# Minibinder variants against a DinB-like domain-containing protein

The target was a bacterial DinB-like domain-containing protein.

Target sequence: MDRRQLLKRLEEAWEALKESYAGLSDAELLEPGVAGAWSVRDVIAHVTWWEEEALTHLPLILAGGRPPRYSVTYGGIDAFNARMTAQKKDLSLAEVMGQRDEVHRRLIAFIESAPGDQVSGETRFRRRLRLDTYGHYAKHARAIRNWREQSGRSSPRLRATRPGAASPRAPGH

Starting binder sequence: SDDDDDDDPDATPAQRARRRYAVGREILQAIRRVKERNGPDALSPEQEESQLRVALRSLPPAERDSQLALAQ

In silico complex, binder last:
């Protein structure tokens, strides 16, 4: 799979993710319970911080290094996700959407600049990119669509009861 | 790398150079971000030195000192 085919697959998965929550009101985007305790807004922020992770770790891979392991640095991917959820909790919906677009634009520019043998080969770069991007977008697009279907027989505007202290079951990376 | 085997046959030499410079800058910024987020020892001295060398080779000579300062 060459760079053009990779970018096409990535952008198709990205557009499918955005389509999965198209037409939801601001209130519906903020409604908890889409994935564990997370709302669609939380899923968007989560996808964005994994694109930020790609923008940090993929350059280090190109330089022959190994990114710090999440088990060593944070106690695991779930602990990292919990930290990032807390860090982004106070962002407005507009800020989350703005970061979504800006970080994605930067990611695409980086992939366009990366060496062709890293992008087109069976490399650590390409495997990490899949995990952080198009493999990741599709998982969350399905979760959002399933959530809408479970409530969408009557309206997409209201889906879940308001859980008081539901344990977070955030999707892993 | 000085031999950029890009799969874009239409890229001009200037476009290839800009892409290479962009990669070099991203490496330096990644080193900075890892150290800021995970502490100054997040990369071993040997690993950091090797990655800095790769990044600096990817930059125009005129930019190397200023970009290196931003990474540290």
């Amino acid at each position: 799979m060459d760079r053009r085919q990779l970018l096409k697959r990535l952008e198709e998965a990205w557009e499918a993710l955005k389509e999965s929550y198209a037409g939801l009101s601001d209130a519906e985007l903020l409604e908890p319970g889409v994935a564990g305790a997370w709302s669609v807004r939380d899923v968007i922020a989560h996808v964005t911080w994994w694109e930020e992770e790609a923008l940090t770790h993929l350059p280090l891979i190109l330089a022959g290094g190994r990114p710090p392991r999440y088990s060593v640095t944070y106690g695991g991917i779930d602990a990292f996700n919990a930290r990032m959820t807390a860090q982004k909790k106070d962002l407005s919906l507009a800020e989350v959407m703005g970061q979504r677009d800006e970080v994605h634009r930067r990611l695409i520019a980086f992939i366009e600049s990366a060496p062709g043998d890293q992008v087109s080969g069976e490399t650590r770069f390409r495997r990490r990119l899949r995990l952080d991007t198009y493999g990741h977008y599709a998982k969350h697009a399905r979760a959002i669509r399933n959530w809408r279907e479970q409530s969408g027989r009557s309206s997409p505007r209201l889906r879940a009861t308001r859980p008081g202290a539901a344990s977070p079951r955030a999707p892993g990376h | 790398s000085d031999d950029d085997d890009d799969d874009d046959p239409d890229a001009t030499p200037a476009q290839r150079a800009r892409r290479r410079y962009a990669v070099g800058r991203e490496i330096l910024q990644a080193i900075r971000r890892v150290k800021e987020r995970n502490g100054p020892d997040a990369l071993s001295p040997e690993q950091e030195e090797s990655q800095l060398r790769v990044a600096l080779r990817s930059l125009p000579p005129a930019e190397r000192d200023s970009q290196l300062a931003l990474a540290q």

All structures and effects described here were computed predictions, and none was measured in a lab.

Design 1. The edit R37V was made in the starting binder, which served as the first parent sequence (the best design so far). Arg37, in helix 1, had formed a salt bridge with target Glu53 and a hydrogen bond with target Tyr74. The modelled interaction got much weaker, and the edit was dropped. No reliable pose emerged, but a short, uncharged valine presumably could not replace either polar contact.

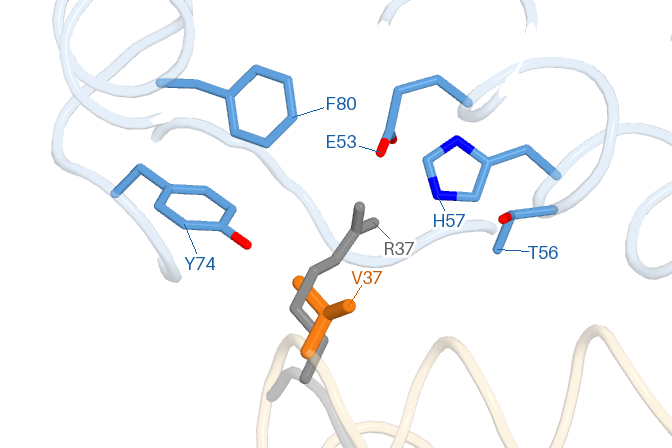
R37V near target Glu53, Thr56, His57, Tyr74 and Phe80, with the old side chain gray, the new one orange and target residues blue. Each close-up shows one of several predicted models, with close polar atoms joined by dashes; a bond that most other predictions lack is treated as absent in the text.

Design 2. V23N and A30H changed helix 1, where Val23 had rested against target Ser113 and Ala30 against target Thr56, Pro59 and Leu60. The result was a large predicted loss, and neither edit was kept. The binder could not be placed with confidence. Histidine may have been too bulky for the alanine's space, though the polar asparagine could also have contributed.

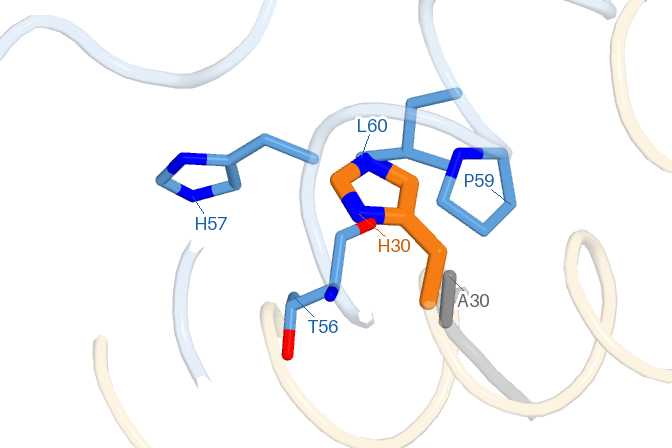
A30H laid onto the parent's pose, with target Thr56, His57, Pro59 and Leu60.

Design 3. D5L altered a residue in the binder's N-terminal loop that had only grazed target Gly116, and R19K replaced a helix 1 arginine lying against target Ser113. Predicted affinity was about the same, so the parent sequence stayed. Leu5 found no lasting contact. Lys19 still met Ser113 and hydrogen-bonded to the backbone of target Glu112, a benefit perhaps offset by the nearby positive charge of target Arg3.

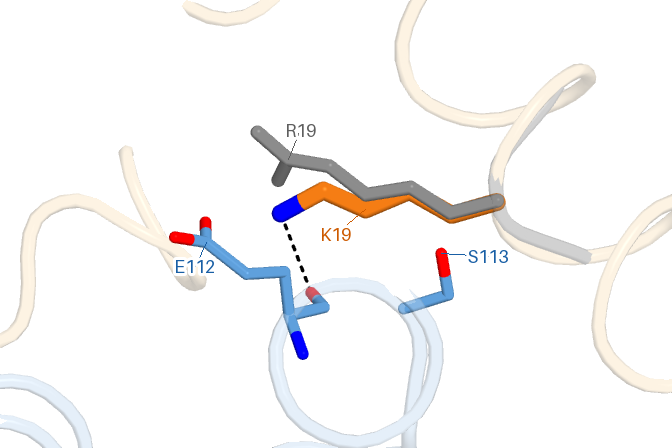
R19K beside target Glu112 and Ser113.

Design 4. D7N was paired with R33L. Binder Asp7, in the loop, had made a salt bridge to target Arg3 and a hydrogen bond to target Ser120. Arg33, in helix 1, had leaned on and hydrogen-bonded to target Thr56, close to the like charge of target Arg106. This design was predicted to bind far more weakly and was set aside. Its pose was uncertain. Losing polar contacts may have outweighed any relief from repulsion, but the two edits could not be separated.

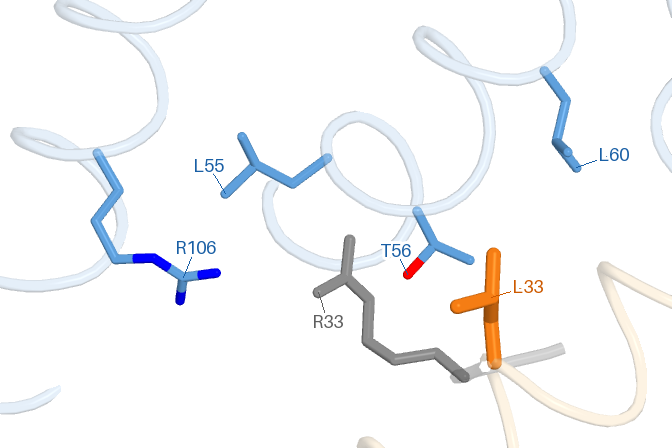
R33L with target Leu55, Thr56, Leu60 and Arg106.

Design 5. A30W replaced the alanine facing target Thr56, Pro59 and Leu60, while Q51D replaced a helix 2 glutamine that had touched target Ala63 and Gly65. Together they were predicted to impair binding severely, and both were discarded. There was no dependable pose to inspect. As in design 2, crowding at position 30 was plausible, although the new charge at position 51 may have mattered too.

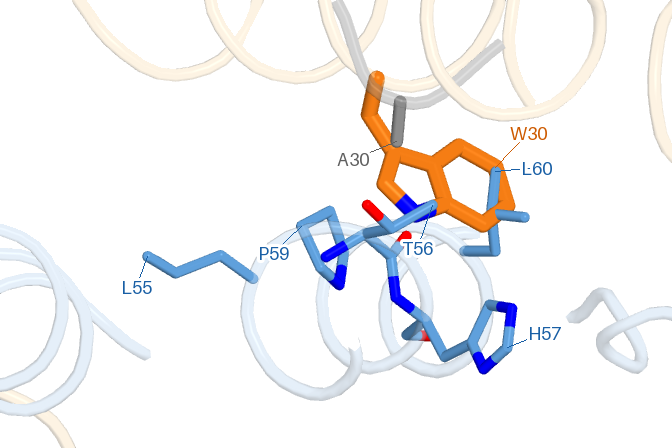
A30W laid onto the parent's pose, with target Leu55, Thr56, His57, Pro59 and Leu60.

Design 6. R33V and Q51R changed the binder arginine that had bonded to target Thr56 and the glutamine next to target Ala63 and Gly65. Predicted affinity was lower, and the parent sequence was retained. The binder's placement was again doubtful. A valine side chain cannot hydrogen-bond to Thr56, and Arg51 might have been repelled by target Arg66, so either edit could have been responsible.

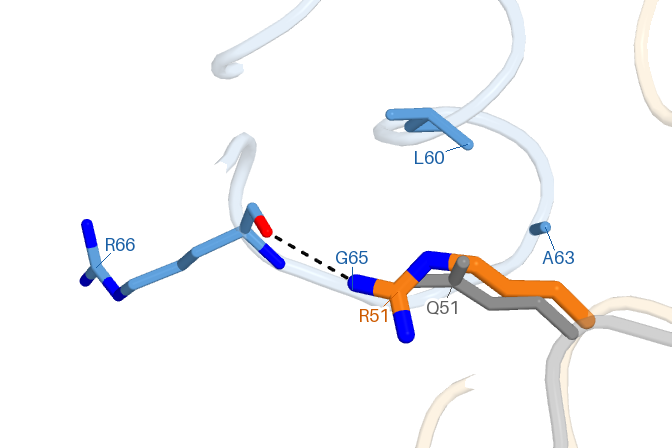
Q51R near target Leu60, Ala63, Gly65 and Arg66.

Design 7. The single edit I31N replaced a helix 1 isoleucine that had only brushed target Leu60. It brought a large predicted loss and was not kept. No trustworthy pose was obtained, and so faint a contact did not explain the result. Ile31 may have supported the binder's own hydrophobic packing, a role that would suit asparagine poorly.

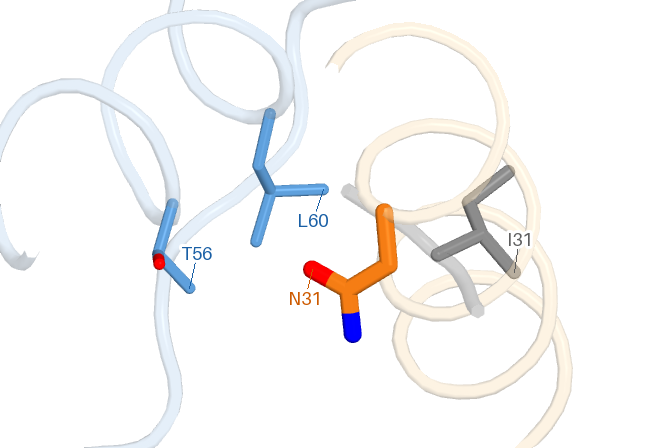
I31N with target Thr56 and Leu60.

Design 8. N38F came with Q51A. Asn38, in helix 1, had touched target Thr73 and hydrogen-bonded to target Tyr74, and binder Gln51 had lain against target Ala63 and Gly65. The modelled interaction got much stronger, and this design became the parent sequence. Phe38 settled among target His57, Pro68, Tyr70, Thr73 and Tyr74, while Ala51 only skimmed target Leu60 and Ala63. Binder Val34 reached Thr56, and Arg37 now lay against Tyr74 with a backbone hydrogen bond to it. Binder Ala30 lost contact with Leu60, and Gln47 lost its bond to the backbone of target Arg66. A phenyl ring filling an aromatic, largely nonpolar site was the likely benefit, though this pair of edits did not isolate it.

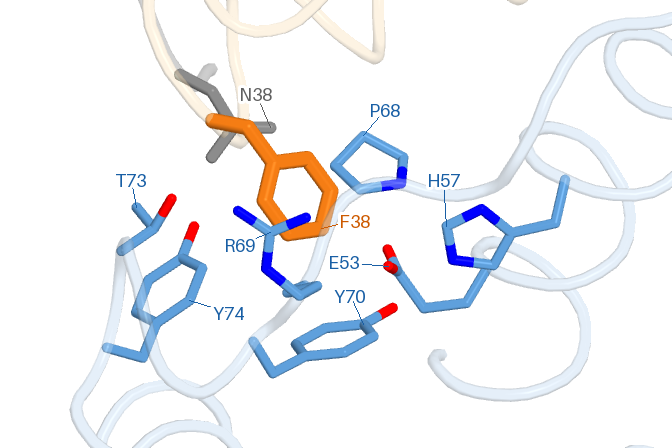
N38F with target Glu53, His57, Pro68, Arg69, Tyr70, Thr73 and Tyr74.

Design 9. V34M replaced the helix 1 valine touching target Thr56 and Pro68, and F38S replaced the ring beside target Tyr70 and Tyr74. Predicted affinity was much lower, so neither edit went forward. Met34 kept the valine's partners and added target Leu60, but Ser38 hardly reached Thr73 and Tyr74. Several surrounding contacts reverted to their starting pattern. Emptying the aromatic site seemed the likelier cause, although a cost from methionine could not be excluded.

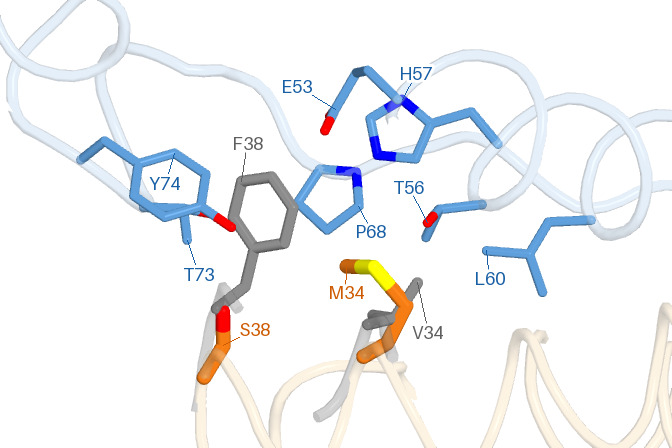
F38S and V34M with target Glu53, Thr56, His57, Leu60, Pro68, Thr73 and Tyr74.

Design 10. D6S changed a loop aspartate that had no stable target contact in the parent sequence, and V54S changed a helix 2 valine resting on target Ala63. Predicted binding was essentially unchanged, and the edits were not adopted. Ser6 remained free of the target and Ser54 still met Ala63, suggesting that this contact did not require a hydrophobic side chain.

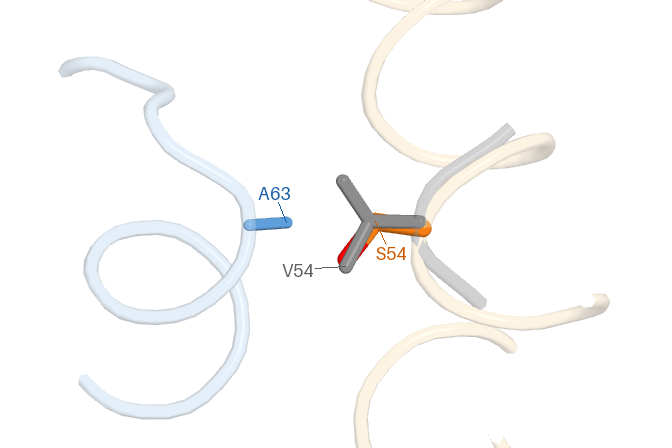
V54S beside target Ala63.

Design 11. A22I enlarged a helix 1 alanine that had made only glancing contact with target Ser113. The edit was predicted to improve binding and joined the parent sequence. Ile22 lay against target Ala109 and Ser113. Elsewhere, binder Ala30 and Val34 picked up target Leu60 as binder Leu43 lost it, and Arg37 shifted its packing from target Tyr74 to Trp49. The larger nonpolar side chain probably closed a gap between the binder and target helices.

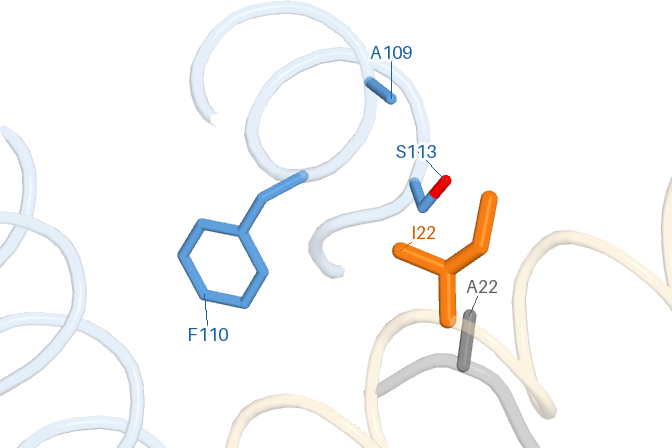
A22I with target Ala109, Phe110 and Ser113.

Design 12. I22F and F38N were made together. Binder Ile22 had contacted target Ala109 and Ser113, and Phe38 had contacted target Pro68, Tyr70, Thr73 and Tyr74. A large predicted loss followed, leaving the parent sequence in place. Phe22 kept both partners and added target Phe110, but Asn38 offered only a hydrogen bond to Tyr74. Binder Val34 came away from Thr56 and Leu60, and Arg37 from Trp49. A ring at position 22 apparently could not make up for removing the one at position 38.

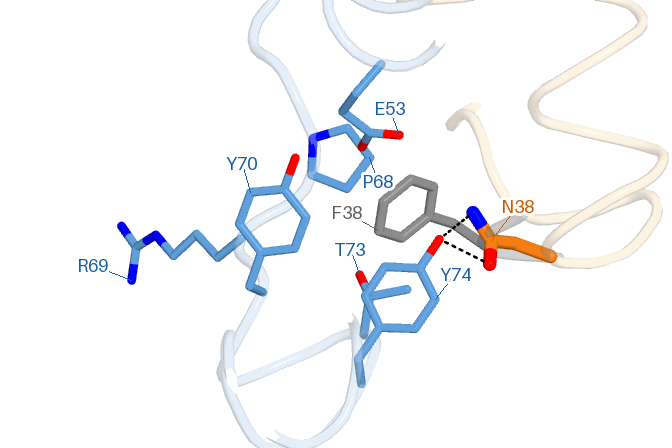
F38N with target Glu53, Pro68, Arg69, Tyr70, Thr73 and Tyr74.

Design 13. D7E lengthened the loop residue bonded to target Arg3 and Ser120, and A42S altered a residue between the binder's helices that had lightly touched target Pro68. The modelled interaction held about level, and the parent sequence stayed. Glu7 had no persistent contact, while Ser42 still grazed Pro68. The N-terminal loop's bonds therefore seemed to contribute little.

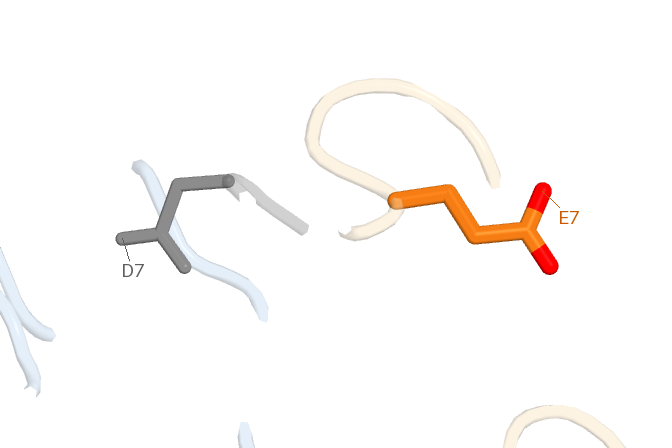
D7E with the old binder laid onto the new pose and no target residue close enough to draw.

Design 14. E26L was combined with F38V. Glu26, in helix 1, had lain against target Pro59, Arg106 and Phe110 and formed a salt bridge with Arg106, while Phe38 had occupied the aromatic site. The design was predicted to bind much more weakly and was dropped. Leu26 retained Pro59 and Phe110 but lost Arg106, and Val38 reached only target Thr73. Binder Ala30 and Val34 also lost packing. Both the missing salt bridge and valine's short reach may have contributed.

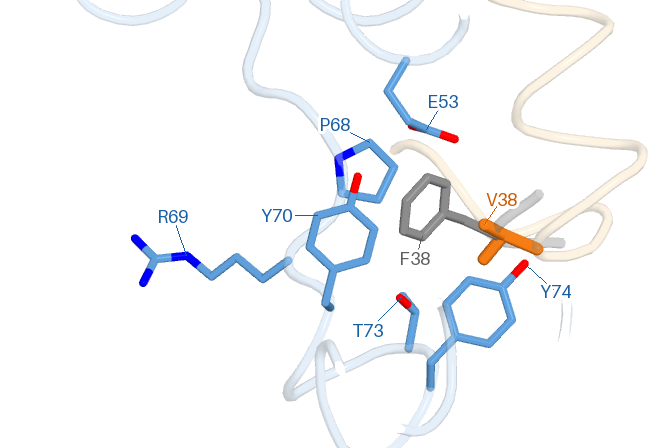
F38V near target Glu53, Pro68, Arg69, Tyr70, Thr73 and Tyr74.

Design 15. I22Y replaced the isoleucine on target Ala109 and Ser113, and F38N replaced the phenylalanine on target Pro68, Tyr70, Thr73 and Tyr74. The modelled interaction got far weaker, and neither edit was retained. Tyr22 added target Phe110, while Asn38 touched Thr73 and hydrogen-bonded to Tyr74. Binder Val34 lost Thr56 and Leu60, and Arg37 lost a salt bridge to target Glu52. The resemblance to design 12 pointed to Phe38 as an anchor that also held its neighbors against the target.

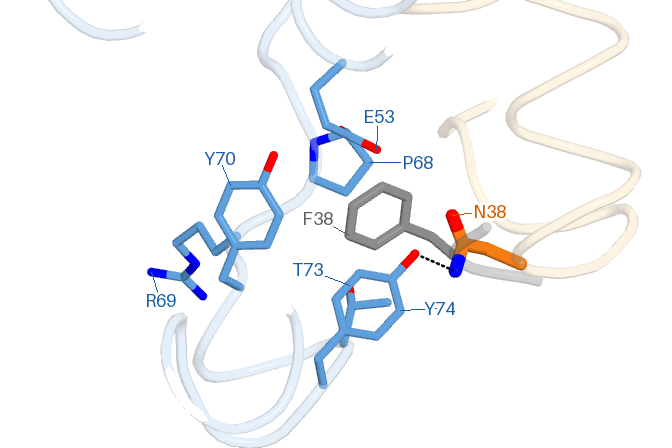
F38N beside target Glu53, Pro68, Arg69, Tyr70, Thr73 and Tyr74.

Design 16. D7E and R19K both preserved charge, at binder positions that had bonded to target Arg3 and Ser120 and touched target Ser113, respectively. There was no appreciable predicted gain or loss, so the parent sequence stood. Here Glu7 kept both bonds and also met target Gly116, and Lys19 stayed on Ser113. Glu7 had now given similar outcomes with and without its contacts, as might be expected of a mobile, peripheral loop.

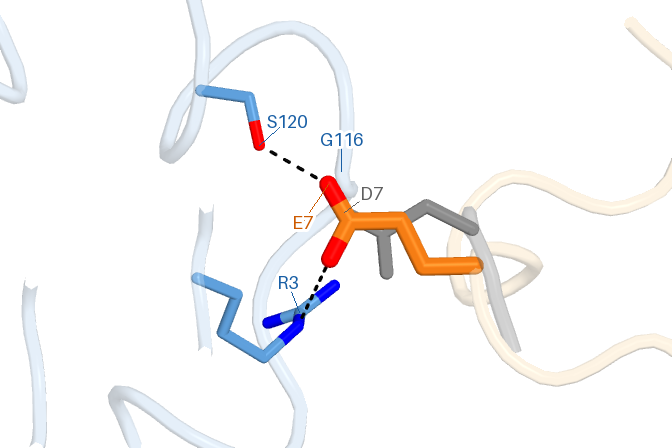
D7E with target Arg3, Gly116 and Ser120.

Design 17. I22T and A30G shrank two helix 1 residues, the first facing target Ala109 and Ser113 and the second target Thr56, Pro59 and Leu60. The pair was predicted to impair binding and was not carried forward. Thr22 held only Ser113, and Gly30 scarcely reached Thr56 and Leu60. Reduced nonpolar contact was the probable cause, and glycine may also have loosened the helix.

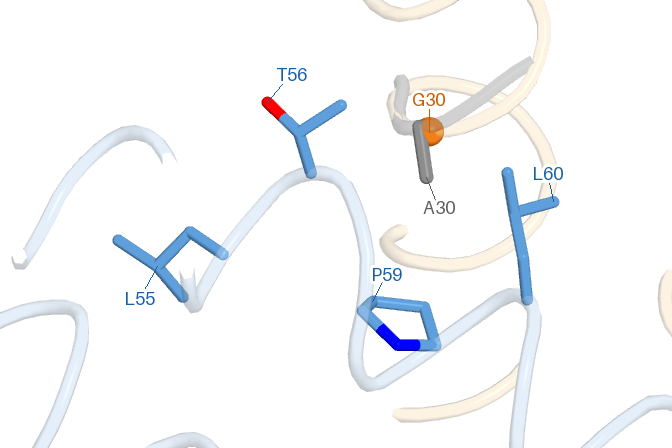
A30G with target Leu55, Thr56, Pro59 and Leu60.

Design 18. D4S changed a loop aspartate with no consistent target contact, and Q29L changed a helix 1 glutamine just within reach of target Arg106. The design was predicted to bind more tightly, and both edits were kept. Ser4 remained unengaged and Leu29 still only brushed Arg106, so the contacts did not explain the gain. Leucine's preference for helices or the loop's reduced charge might have helped.

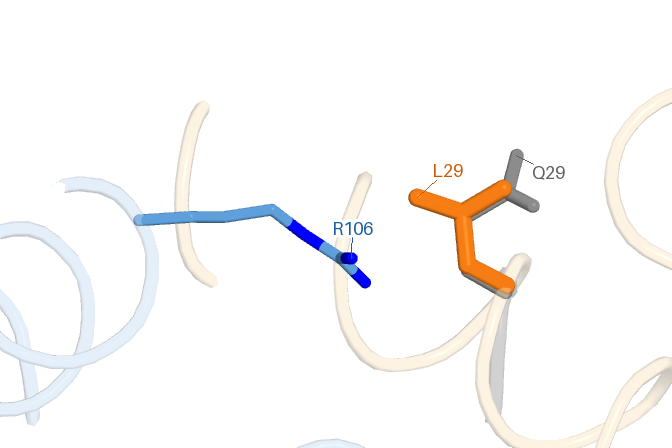
Q29L beside target Arg106.

Design 18 was the best overall, carrying D4S, A22I, Q29L, N38F and Q51A. Its interface was modelled with confidence, and its predicted affinity was much higher than that of the starting binder.

Final sequence: SDDSDDDDPDATPAQRARRRYIVGREILLAIRRVKERFGPDALSPEQEESALRVALRSLPPAERDSQLALAQ

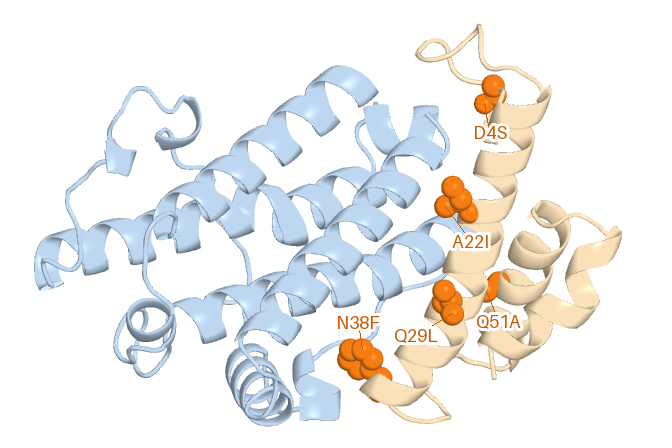
The final complex, with the target pale blue, the binder pale orange and side chains that differ from the start as orange spheres.

The predictions favored a binder that gripped this target mainly through helix 1. The clearest preference was for phenylalanine at position 38, set among target His57, Pro68, Tyr70, Thr73 and Tyr74. Every design that replaced it with serine, asparagine or valine suffered a large predicted loss, although each carried a second edit. Isoleucine was favored over alanine at position 22, opposite target Ser113. Between these sites, binder Ile27, Ala30 and Val34 covered the largely nonpolar surface around target Pro59 and Leu60. Alanine appeared to suit position 30, since designs with histidine, tryptophan or glycine there all had lower predicted affinity.

Among charged residues, the predictions favored keeping binder Arg37, paired in the final model with target Glu52 and Glu53. Less directly, they supported Arg33 near target Glu52 and Thr56, and Glu26 opposite target Arg106. They argued against making these positions nonpolar or placing asparagine at position 31, despite its slight contact with the target. Binder positions 5, 6, 19, 42 and 54 tolerated the edits tried, and position 7 accepted either acidic side chain.